Our target is the alkyl hydroperoxide reductase / thiol specific antioxidant / Mal allergen protein from Deinococcus.

Target sequence: MLSTLVALTALQVAPPLRVRDDAGRARLVKPTTRPLLLSFWATWCPPCREELPRLAEAARGGRVQVLAVNYGESPAQVRAYLKRAGLGALPVAFAGPAELNAWPLPGLPASALVDTRGALKAVQYGPLGAAQLKRWLDALPR

Starting minibinder: SIPLDINILVEFVKLALKNKENGEKIMKELYRLVKKSGDKELIKQFAFFYEFYKREMKKEEEQ

Every structure and binding verdict here comes from computation, not from experiment.

## Trial 1: Position 55

We begin with R to H at position 55, in the binder's third helix, and predicted binding is improved. Both side chains rest against target W44. Elsewhere, binder F48 gains target G126, while binder L17 loses target P106. Perhaps a compact ring suits tryptophan better than a long, flexible arginine does. This variant becomes our template, the design we build on.

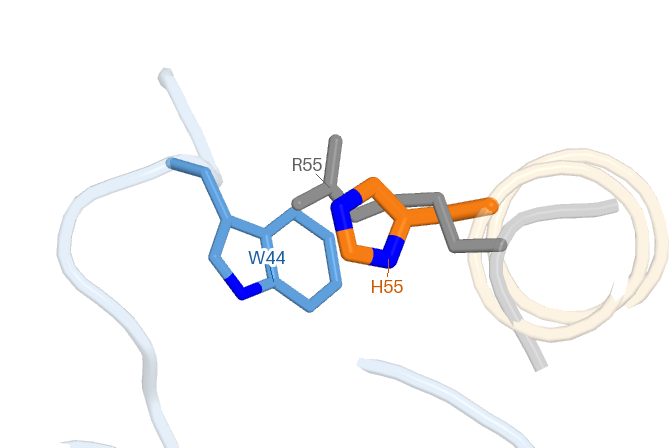
R to H at position 55 beside target W44, with the old side chain gray, the new one orange and the target blue. These views use one predicted model apiece and draw its polar contacts as dashes; the text goes by what most predictions agree on, which may be fewer bonds.

## Trial 2: Position 10

In the first helix, V to E at position 10 scores far below the template. Valine sits against target P104, P106 and Y125; with glutamate, the binder cannot be placed reliably. The likely problem is burying a charge among these largely nonpolar rings. We keep valine.

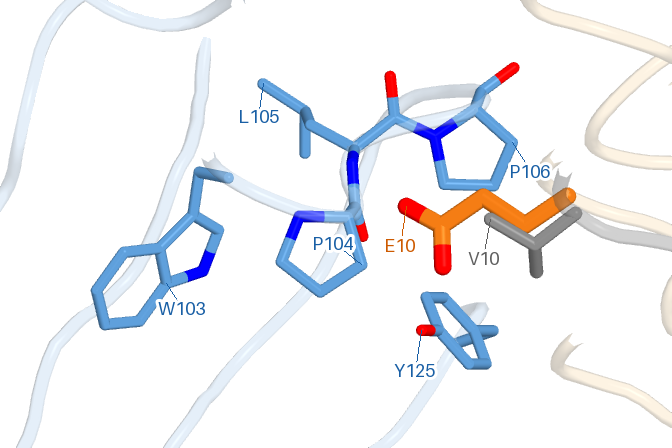
V to E at position 10, laid onto the earlier pose, near target P104, P106 and Y125.

## Trial 3: Position 48

What about F to P at position 48? The predicted effect is strongly negative. Phenylalanine covers target P47, P109, G126 and P127, and the variant has no dependable binding mode. Proline removes that aromatic surface and may also distort the third helix, so phenylalanine stays.

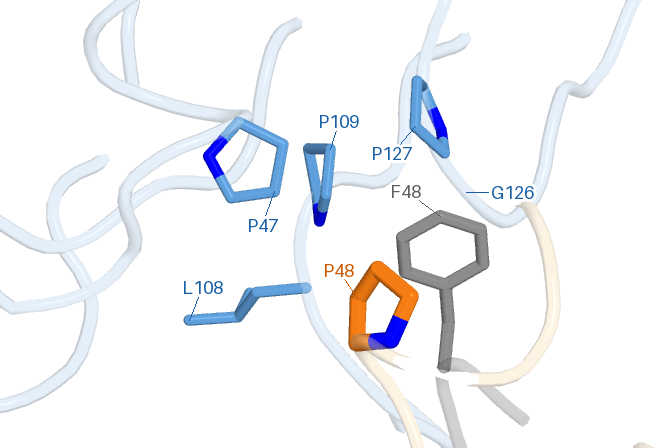
F to P at position 48, with target P47, P109, G126 and P127.

## Trial 4: Position 6

With I to Y at position 6, predicted binding is essentially unchanged. Isoleucine, in the first helix, leans on target Y125, which tyrosine only grazes. Other contacts come and go, including a new hydrogen bond from binder H55 to target W44, and these shifts may cancel out. The template stands.

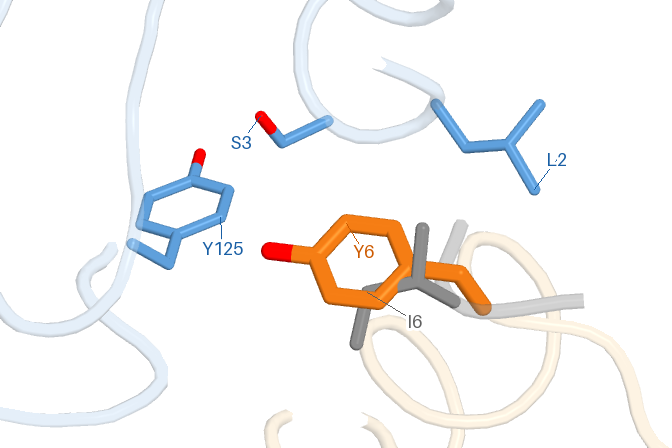
I to Y at position 6, with the old binder laid onto the new pose, near target L2, S3 and Y125.

## Trial 5: Positions 14 and 52

Now take K to Q at position 14 with F to Y at position 52. Predicted binding is sharply reduced. In the template, binder K14 hydrogen-bonds to the backbone of target N101, and binder F52 nestles among target W44, Y71, P106, G107 and L108. The variant's placement is uncertain. An extra hydroxyl may fit that pocket poorly, but either substitution could be responsible, and we keep neither.

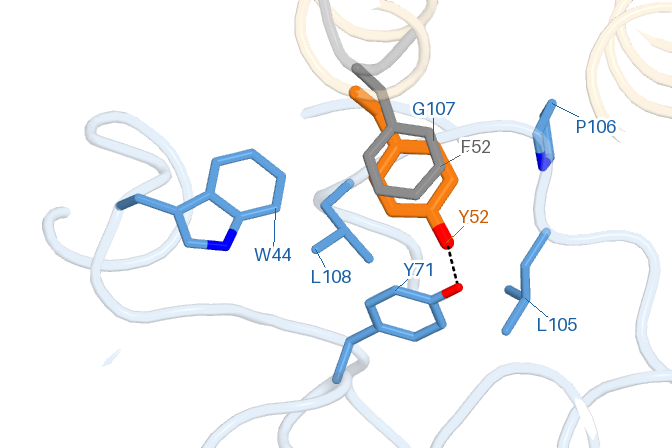
F to Y at position 52, among target W44, Y71 and L105 through L108.

## Trial 6: Positions 14 and 48

K to R at position 14, together with F to Y at position 48, scores above the template. Where lysine bonded to target N101, arginine lies against target P104 and hydrogen-bonds to its backbone. Tyrosine retains target P47, G126 and P127 but loses P109, and binder L17 regains target P106. Arginine may anchor this target loop better, though we cannot separate the two substitutions. Both carry forward.

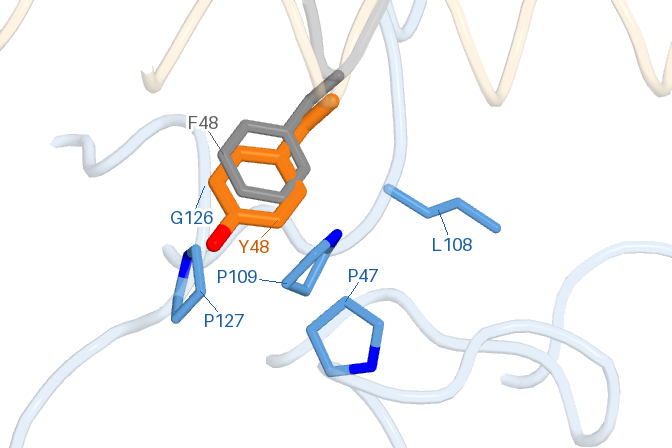
F to Y at position 48, facing target P47, G126 and P127.

## Trial 7: Positions 49 and 52

For F to L at position 49 plus F to M at position 52, the predicted effect is large and negative. Binder F49 normally meets target P106 and Y125, while binder F52 fills the neighbouring pocket. Without them, no convincing complex emerges. The replacements are still hydrophobic, which suggests that ring size or shape matters in at least one place. Both phenylalanines stay.

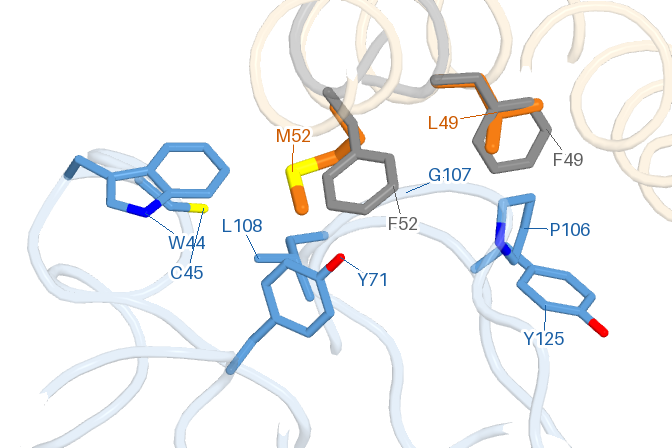
F to L at position 49 and F to M at position 52, laid onto the earlier pose, near target W44, Y71, P106 and Y125.

## Trial 8: Positions 11 and 48

Next comes E to I at position 11 with Y to S at position 48, and predicted binding is reduced. Position 11 has no lasting target contact either way. Serine loses target P47 and merely brushes L108, P109, G126 and P127, so the missing ring is the likelier cause. We discard the pair.

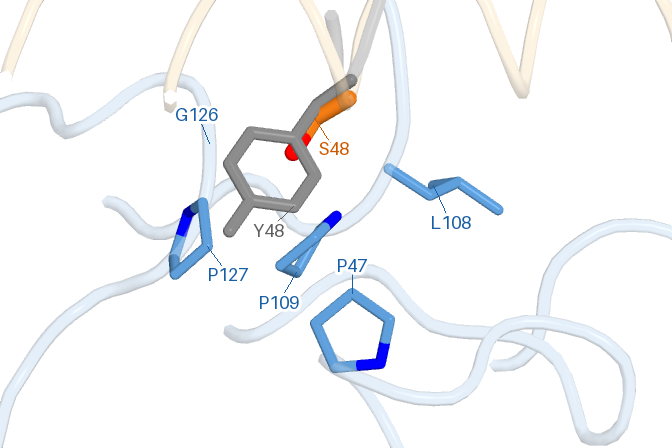
Y to S at position 48, with target P47, L108, P109, G126 and P127.

## Trial 9: Positions 14 and 48

Combine R to Q at position 14 with Y to F at position 48, and the design scores far below the template. Glutamine still touches target P104 but lacks the backbone hydrogen bond, and binder L17 loses target P106. Phenylalanine keeps the same partners as tyrosine. That points toward position 14, without proving it. We retain binder R14 and Y48.

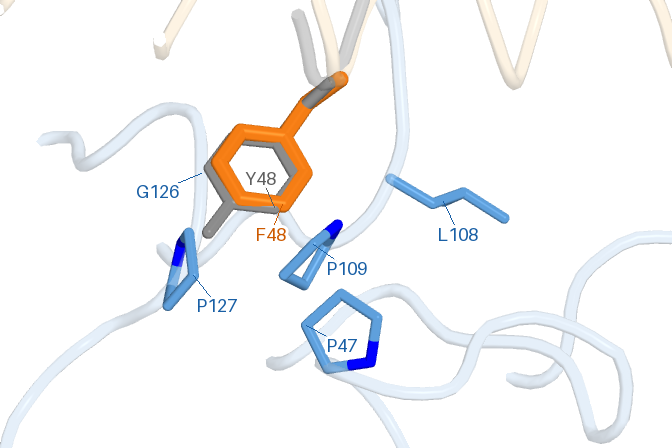
Y to F at position 48, beside target P47, G126 and P127.

## Trial 10: Position 52

On its own, F to Q at position 52 greatly reduces predicted binding. The ring's contacts with target W44, Y71 and P106 through L108 give way to an unreliable arrangement. This time we can blame position 52 itself: a flexible, polar amide is presumably a poor filling for this pocket. The template holds.

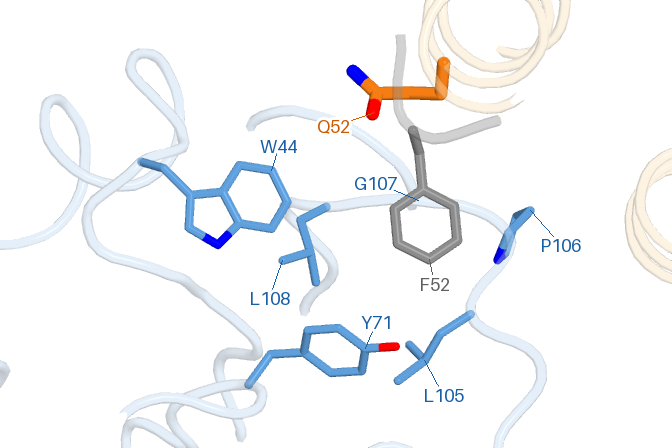
F to Q at position 52, with target W44, Y71 and L105 through L108.

## Trial 11: Positions 48 and 49

Y to F at position 48 with F to Q at position 49 has a strongly negative predicted effect. The variant gives us no trustworthy contacts to read. Earlier templates dock with phenylalanine at 48, so suspicion falls on putting a polar group at 49, against target P106 and Y125. Neither substitution is kept.

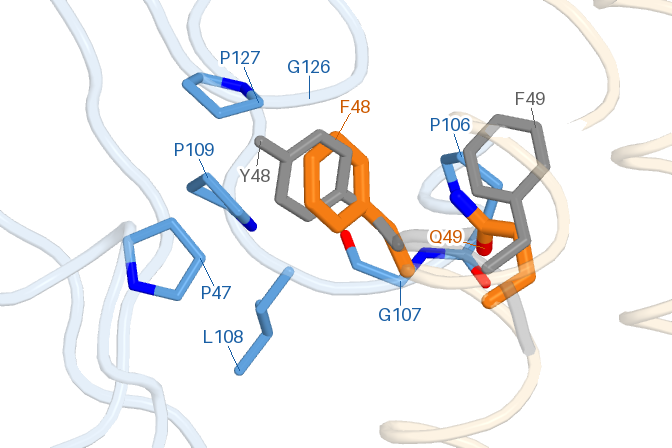
Y to F at position 48 and F to Q at position 49, near target P47, P106 and P127.

## Trial 12: Positions 49 and 52

Here we pair F to E at position 49 with F to Y at position 52. The variant scores far below the template. Both original rings press on target P106, and their replacements leave the docking unresolved. Burying a carboxylate is probably costly, and the hydroxyl may add to that cost. We leave both behind.

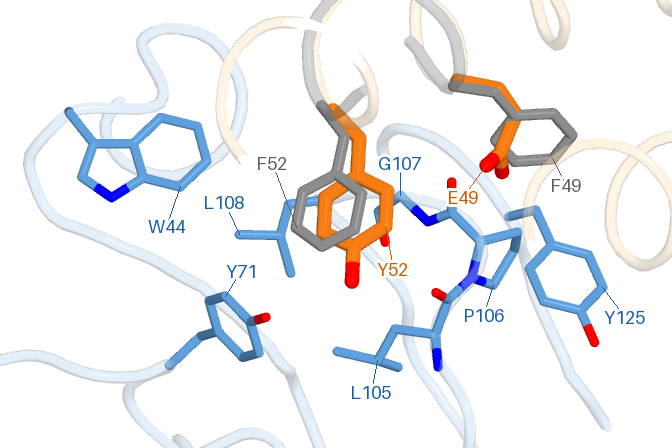
F to E at position 49 and F to Y at position 52, laid onto the earlier pose, near target Y71, P106 and Y125.

## Trial 13: Positions 10 and 48

After V to L at position 10 and Y to F at position 48, predicted binding is greatly reduced. Valine fits against target P106 and Y125, and tyrosine against target P47, G126 and P127, but the variant finds no clear fit. Leucine may be too bulky here, although losing the hydroxyl at 48 could contribute. We stay with the template.

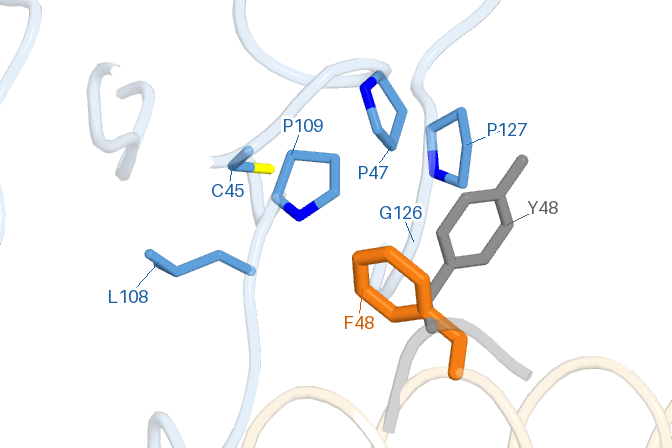
Y to F at position 48, near target C45, P47, G126 and P127.

## Trial 14: Positions 13 and 61

Consider V to A at position 13 with E to R at position 61. The predicted effect is positive. Alanine, like valine, touches target P106, while position 61, late in the third helix, has no steady partner. Binder R14 adds contact with target P106 and a hydrogen bond to target Y125, and binder F49 reaches target G107. A smaller residue at 13 may let its neighbours settle closer, though the charge reversal could also matter. Both join the template.

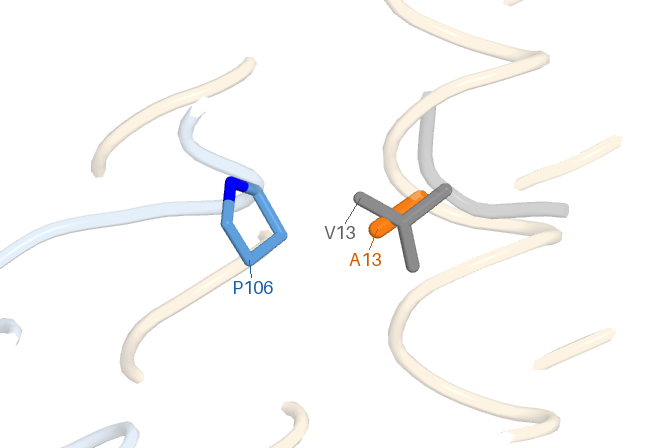
V to A at position 13, beside target P106.

## Trial 15: Positions 7 and 45

N to S at position 7 plus Q to L at position 45 improves predicted binding. Position 7 makes no consistent target contact. At 45, leucine gives up glutamine's hydrogen bond to the backbone of target Y125 but still lies against that residue. Nonpolar packing may be worth more there, although the pairing leaves the credit uncertain. We carry both forward.

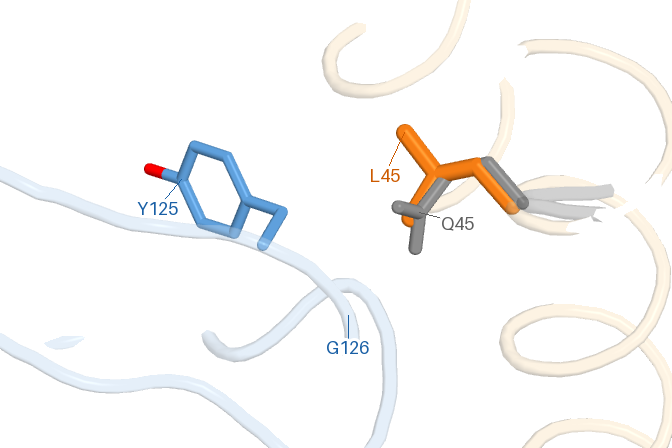
Q to L at position 45, with target Y125 and G126.

## Trial 16: Positions 20 and 31

K to P at position 20 with Y to R at position 31 scores about level with the template. These sites, in a loop and the second helix, have no steady hold on the target before or after. Binder F52 loses contact with target L105, apparently at little cost. We adopt neither.

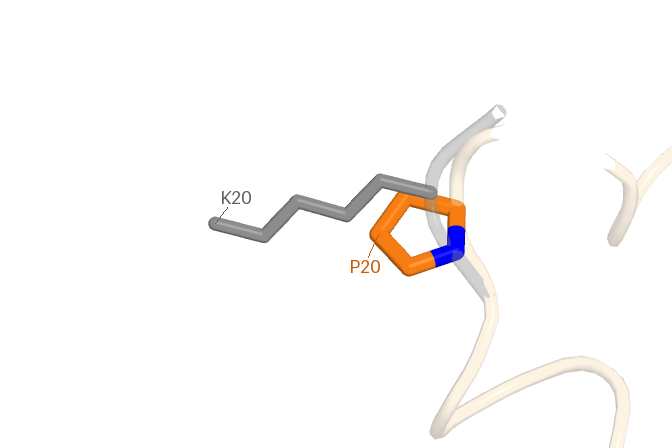
K to P at position 20, with no target residue close enough to draw.

## Trial 17: Positions 46 and 50

With F to Y at position 46 and Y to H at position 50, predicted binding is practically unchanged. Both sit in the third helix, but neither old nor new side chains consistently engage the target, which probably explains the tolerance. The template is retained.

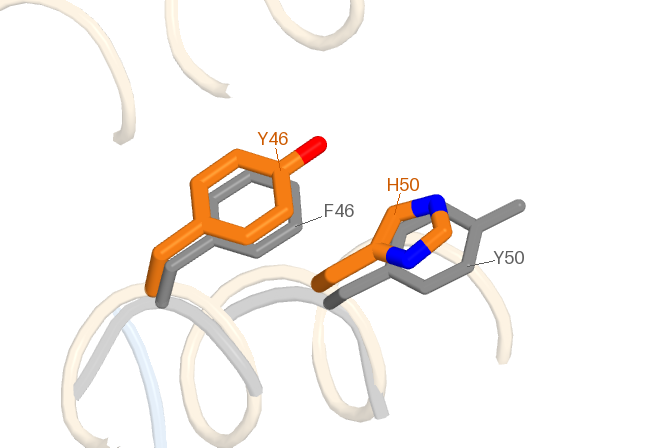
F to Y at position 46 and Y to H at position 50, with no target residue near enough to show.

## What this target wants

The best design comes from trial 15. It scores far above the start, and its interface is predicted with confidence.

Final sequence: SIPLDISILVEFARLALKNKENGEKIMKELYRLVKKSGDKELIKLFAYFYEFYKHEMKKEREQ

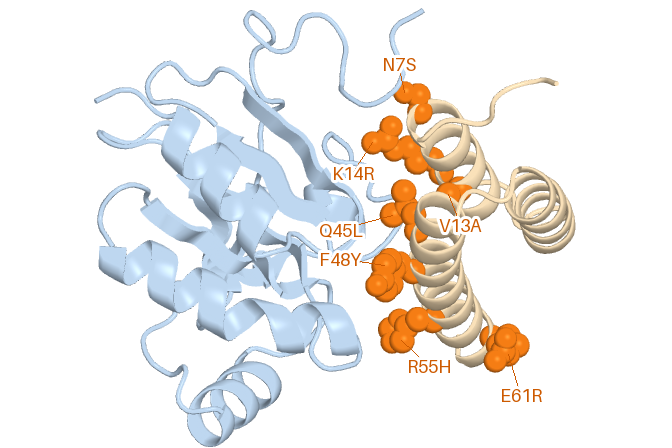
The final complex, with the target pale blue, the binder pale orange and side chains that differ from the start as orange spheres.

The predictions favor an aromatic core on the binder's third helix: Y48 against target P47, G126 and P127; binder F49 against target P106, G107 and Y125; and binder F52 among target W44, Y71 and L105 through L108. Around it, binder L45 meets target Y125, while binder H55 and the untested E56 hydrogen-bond to target W44 and Y71, respectively.

On the first helix, they favor compact nonpolar residues, V10 and A13, which join binder L17 around target P106, and an arginine at 14 that hydrogen-bonds to target Y125 and the P104 backbone.

For predicted binding, avoid glutamate at binder position 10, proline at 48 and glutamine at 52. With less certainty, since they come from paired substitutions, the results also argue against leucine at 10, glutamine at 14, serine at 48, losing the ring at 49, and tyrosine or methionine at 52.